A phenylalanine on the first strand of the addiction module toxin RelE, from the Parcubacteria group, marked a site where hydrophobic side chains lay among charged ones. A nanobody was designed against this surface. All structures and outcomes here came from computation, not from experiment.

Target sequence: MEIIFLPVFKKEIDELPERIRKMAEKKLKIFLKDPFEKSLKTHKLKGNLNWMCFFWINRDYRIGFEIVNKKTVRLYYARIHDKMYKK

Starting nanobody: QVQLQESGGGLVQPGGSLRLSCAASGSISIMVSMGWYRQTPGNQRELVATIAINGTTNYADSLKGRFTISRENAENTVYLQMNSLKPEDTAIYYCKYRDFRPGFRLEDYWGQGTQVTVSS

Numbering runs sequentially along each chain rather than by an antibody scheme. At the start, the nanobody's CDR3 lay across target Phe5 and the neighbouring helical surface, CDR2 met target Met1, Lys33 and Lys71, and CDR1 reached target Glu2, Lys29 and Leu32. Each design mutated the parent, the best nanobody so far.

## Design 1

Thr56 to Ile in CDR2, with Phe100 to Leu in CDR3, was predicted to strengthen binding. Phe100 had touched target Phe5, Glu25, Leu28, Lys29 and Leu32, whereas leucine kept only the hydrophobic Phe5 and Leu28. Ile56 merely grazed target Lys70 and Lys71, and hydrogen bonds from Ser33 and Asn54 disappeared. These losses did not explain the gain, but this design became the parent.

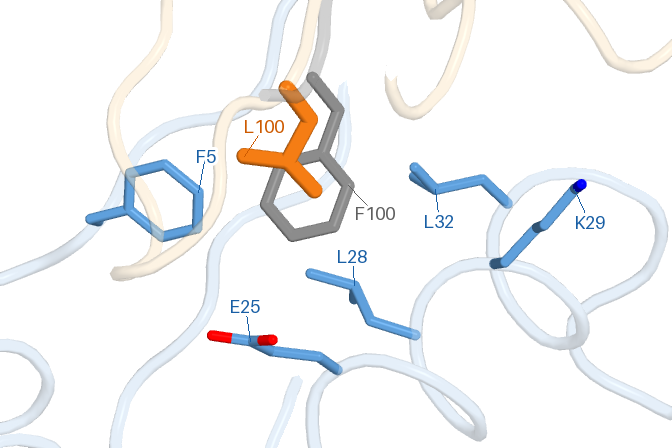
Phe100 to Leu near target Phe5, Leu28 and Leu32, with the old side chain gray, the new one orange and target residues blue. In every panel, a dashed line is a polar contact in that particular model; some don't hold up in repeat predictions, and the text doesn't count them.

## Design 2

With Asn58 to Leu, Phe104 to Tyr and Leu106 to Phe, predicted affinity fell sharply. Leucine could not make Asn58's hydrogen bond to target Lys71, and Arg98 lost its salt bridge with target Glu2. Phe106 touched the same residues as before, while Tyr104 gave up target Ala24 and Glu25, perhaps because its hydroxyl suited that largely nonpolar patch poorly.

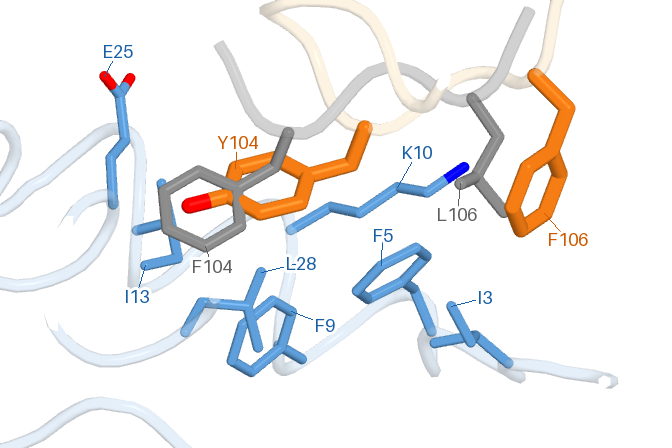
Phe104 to Tyr and Leu106 to Phe beside target Ile3, Phe5, Phe9 and Ile13.

## Design 3

Ile53 to Leu and Leu100 to Phe gave what was expected to be a weaker binder. The restored ring regained target Lys29 and Leu32, and the hydrogen bonds from Ser33 and Asn54 returned, but Leu53 in CDR2 lost target Met1. More contact had not meant a better prediction, though either mutation could have been responsible.

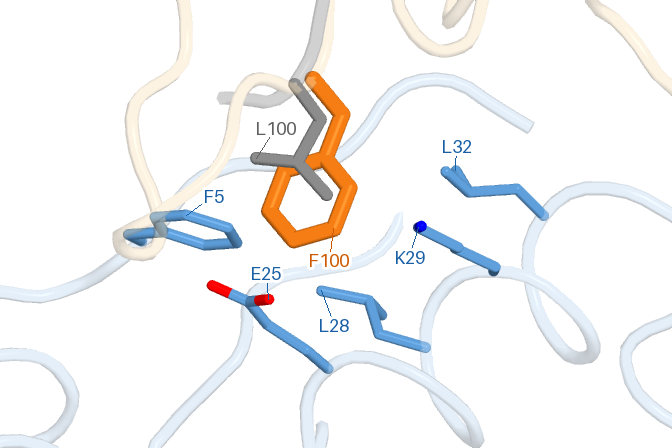
Leu100 to Phe among target Phe5, Leu28, Lys29 and Leu32.

## Design 4

Ile53 to Glu with Leu100 to Tyr was predicted to weaken binding greatly, and no reliable complex emerged. Ile53 had rested against target Met1, Leu32 and Lys33, and Leu100 against target Phe5 and Leu28. Both mutations put polar groups into hydrophobic packing, where shedding water was probably costly.

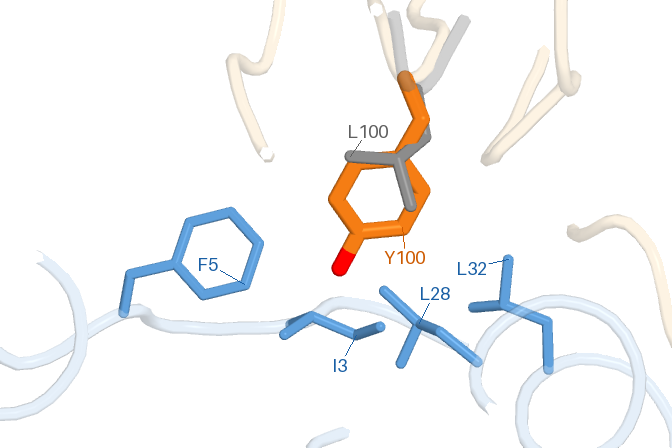
Leu100 to Tyr near target Phe5, Leu28 and Leu32.

## Design 5

Predicted affinity fell with Asn54 to Ser and Arg98 to Lys. The shorter serine kept target Lys33 but lost Met1. Lys98 retained the positive charge yet made no lasting contact, suggesting that the salt bridge to target Glu2 needed arginine's reach and forked tip.

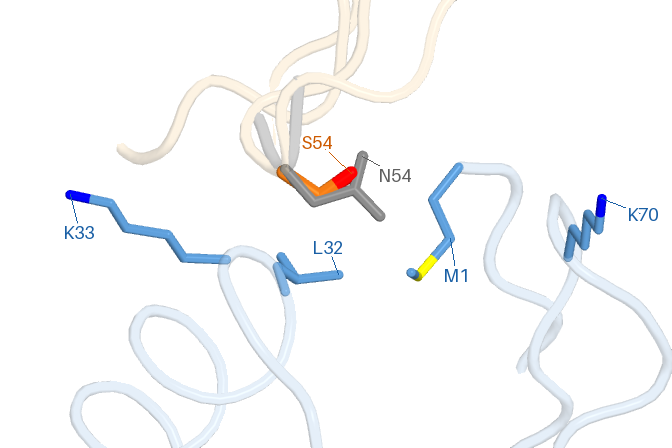
Asn54 to Ser beside target Met1 and Lys33.

## Design 6

Val32 to Ile, Ser33 to Phe and Ile56 to Trp were expected to make a much weaker binder. In CDR1, Ile32 exchanged target Met1 for Leu32, and Phe33 only brushed target Glu2. Trp56 settled against target Lys70 and Thr57 gained a backbone hydrogen bond to target Lys71, but Asn54 lost target Met1. Three larger side chains may have crowded the interface.

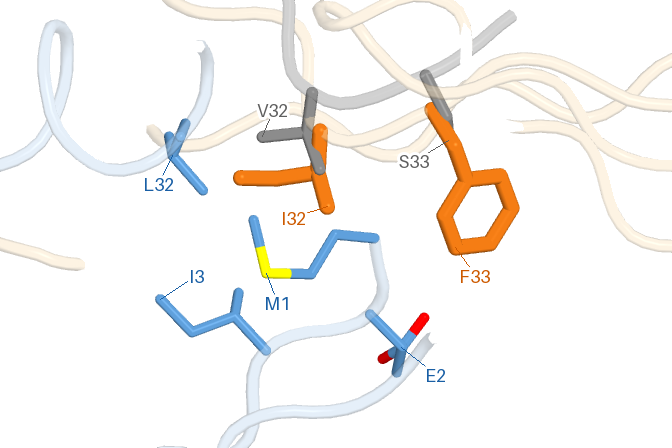
Val32 to Ile and Ser33 to Phe near target Met1, Glu2, Ile3 and Leu32.

## Design 7

Asn54 to Ile, Pro102 to Arg and Phe104 to Lys lowered predicted affinity steeply, leaving the binding geometry uncertain. Pro102 had scarcely met the target but may have stiffened CDR3. Phe104 had covered target Phe5, Phe9, Ile13 and Leu28, an unpromising place for a charge.

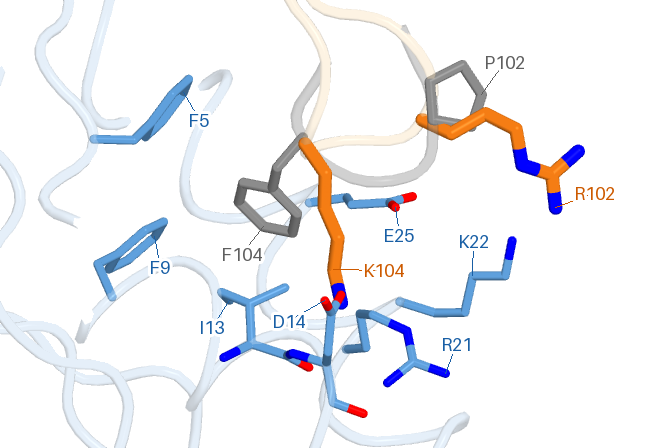
Phe104 to Lys and Pro102 to Arg, overlaid on the parent's pose, near target Phe9, Ile13 and Glu25.

## Design 8

Ile56 to Thr, Arg98 to Lys and Leu100 to Tyr were predicted to weaken binding severely, with no dependable pose. Threonine had been tolerated at the start. The likelier causes were the removal of the arginine paired with target Glu2 and the hydroxyl introduced near target Phe5 and Leu28.

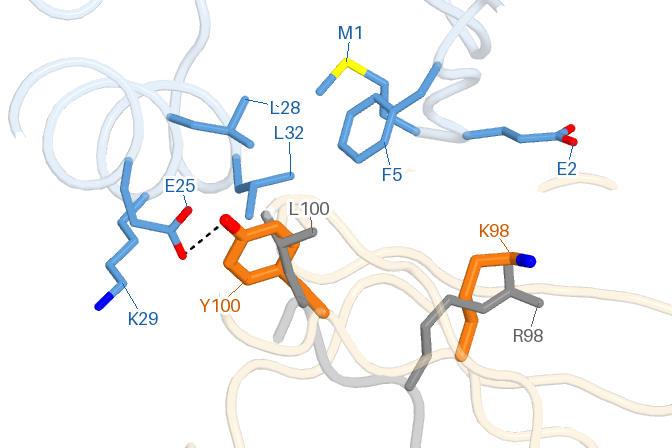
Leu100 to Tyr and Arg98 to Lys near target Glu2, Phe5 and Leu28.

## Design 9

After Phe104 to His and Leu106 to Pro, predicted affinity dropped steeply and the nanobody could not be placed with confidence. Both original residues had covered target Phe5, with Leu106 also against target Ile3. Histidine's ring is more polar, and proline could have bent the loop away.

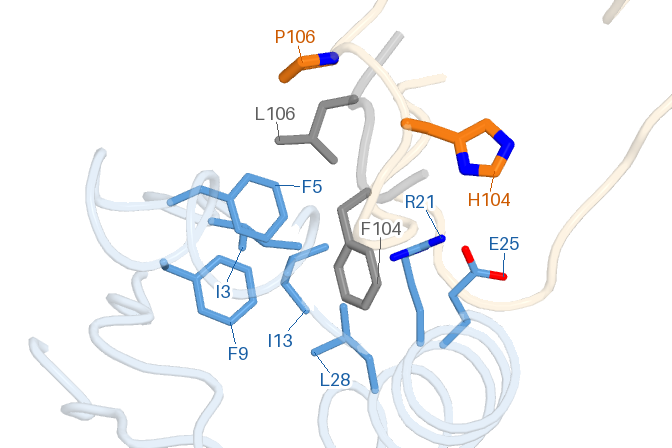
Phe104 to His and Leu106 to Pro, overlaid on the parent's pose, beside target Ile3, Phe5 and Phe9.

## Design 10

A far weaker binder was expected from Asn54 to Tyr, Gly103 to Ala and Phe104 to Asp, and no trustworthy pose was found. Gly103 had made a backbone hydrogen bond to target Glu25, which a methyl group might have disturbed. Aspartate brought charge to the hydrophobic patch, and tyrosine added bulk by target Met1 and Lys33.

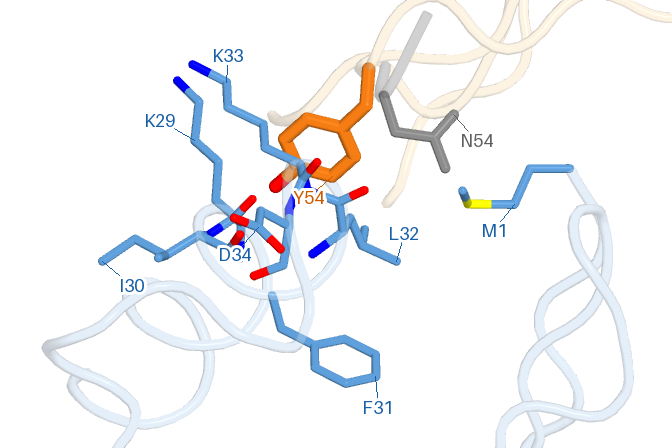
Asn54 to Tyr, overlaid on the parent's pose, near target Met1, Leu32 and Lys33.

## Design 11

Ser33 to Lys with Phe104 to Trp was predicted to weaken binding markedly, and the pose was unresolved. Ser33 had only skimmed target Met1, so lysine put a long, charged chain at the target's N-terminus. Tryptophan may have been too large for the space by target Phe9 and Ile13.

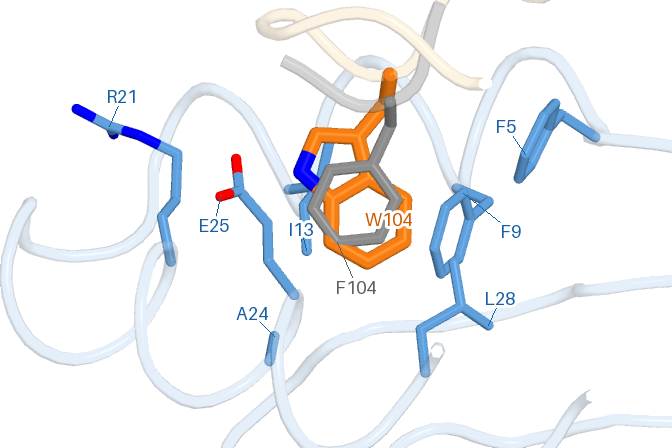
Phe104 to Trp among target Phe5, Phe9, Ile13 and Leu28.

## Design 12

Ile53 to Val, Arg98 to Glu and Phe104 to Trp cut predicted affinity heavily, without a credible complex. Glu98 replaced the partner of target Glu2 with a like charge, which would be expected to repel it. Valine offered less surface to target Leu32, and tryptophan again added bulk.

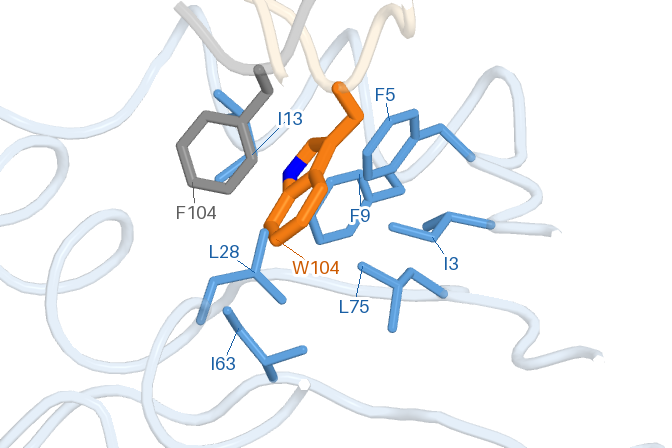
Phe104 to Trp, overlaid on the parent's pose, near target Phe5, Phe9 and Ile13.

## Design 13

Ile30 to Phe, Asn58 to Asp and Phe104 to Val were predicted to strengthen binding greatly. In CDR1, Phe30 extended isoleucine's contact with target Lys29 to Leu32 and Lys33. Asp58 turned a hydrogen bond with target Lys71 into a salt bridge. The smaller Val104 released target Ala24 and Leu28 but kept Phe5, Phe9, Ile13 and Glu25.

Ser33 and Asn54 also recovered their hydrogen bonds to target Glu2 and the Met1 backbone, while Leu100 left target Phe5. No single mutation could be credited, and all three passed into the new parent.

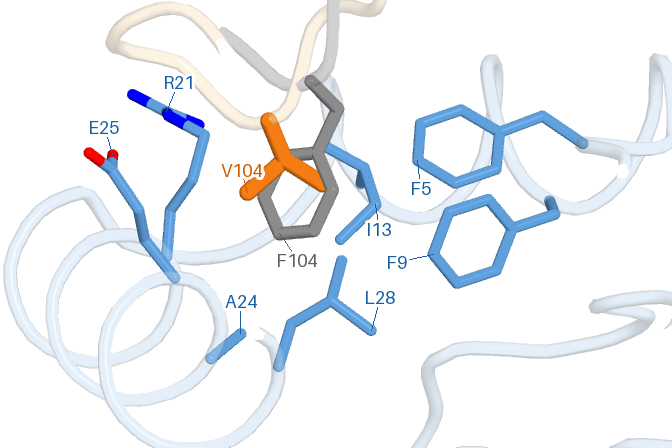
Phe104 to Val beside target Phe5, Phe9, Ile13 and Glu25.

## Design 14

With Val32 to Ile and Ala52 to Leu, predicted affinity declined. Ile32 touched target Leu32 just as valine had. Leu52 reached beyond target Met1 to Glu2, but Asn54 lost both its packing and its hydrogen bond with Met1, suggesting that the added bulk displaced it.

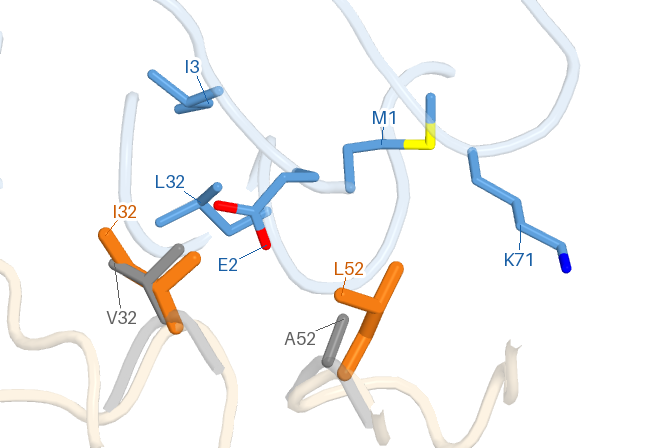
Val32 to Ile and Ala52 to Leu near target Met1, Glu2 and Leu32.

## Design 15

Ser33 to Thr, Asn54 to Ser and Val104 to Phe were expected to yield a weaker binder. Thr33 kept the hydrogen bond to target Glu2, and Phe104 regained target Ala24 and Leu28. However, Ser54 lost target Met1, Val32 left target Leu32, and Arg98 lost a hydrogen bond to the target's Ile3 backbone. These losses may have outweighed the extra packing.

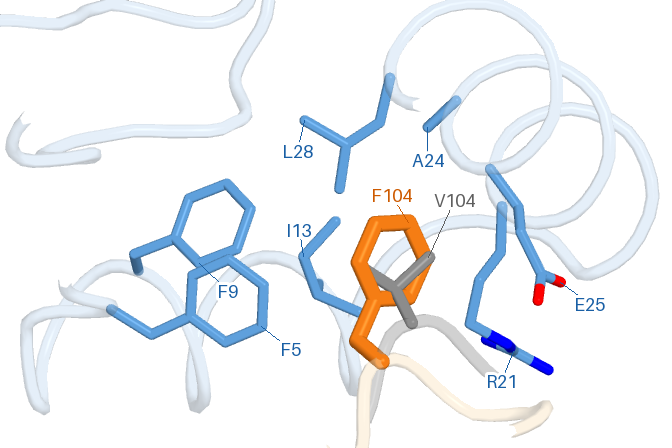
Val104 to Phe among target Phe5, Phe9, Ala24 and Leu28.

## Design 16

Ile53 to Asp and Val104 to His were predicted to weaken binding drastically, and no convincing pose remained. Ile53 had lain against target Leu32 and Lys33, and Val104 against target Phe5, Phe9 and Ile13. Making both polar probably undermined two hydrophobic contacts at once.

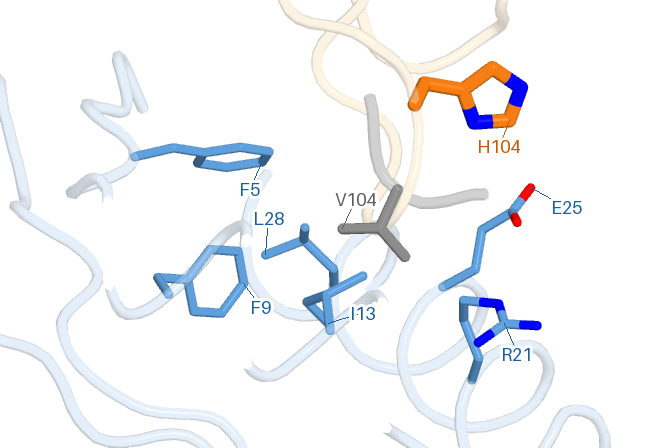
Val104 to His, overlaid on the parent's pose, near target Phe5, Phe9 and Ile13.

## What the predictions favored

Design 13 was the best overall, with a confidently modelled interface and far higher predicted affinity than the start. It carried Ile30 to Phe, Thr56 to Ile, Asn58 to Asp, Phe100 to Leu and Phe104 to Val.

Final nanobody: QVQLQESGGGLVQPGGSLRLSCAASGSISFMVSMGWYRQTPGNQRELVATIAINGITDYADSLKGRFTISRENAENTVYLQMNSLKPEDTAIYYCKYRDLRPGVRLEDYWGQGTQVTVSS

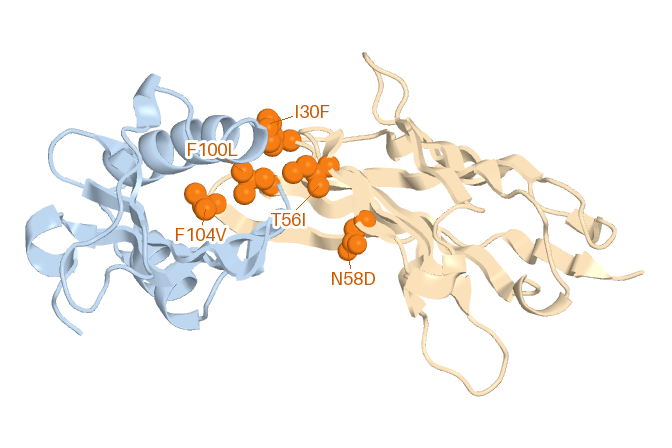
The whole final complex, with the target pale blue, the nanobody pale orange and side chains differing from the start as orange spheres.

The predictions favored moderately sized hydrophobic side chains in CDR3: Val104 on target Phe5, Phe9 and Ile13, Leu106 on target Ile3 and Phe5, and Leu100 on target Leu28. The nonpolar Phe30, Val32 and Ile53 covered target Leu32.

Around this core, the favored design paired opposite charges: Arg98 with target Glu2, Asp58 with target Lys71 and Arg105 with target Asp14. Ser33, Asn54 and the Gly103 backbone supplied hydrogen bonds to target Glu2, Met1 and Glu25, respectively.

Because mutations always came in groups, the cautions were inferences. The predictions disfavored designs with polar or charged side chains at nanobody positions 53, 100 or 104, tryptophan at 104, added bulk at 32, 33 or 52, or any tested replacement of Asn54 or Arg98.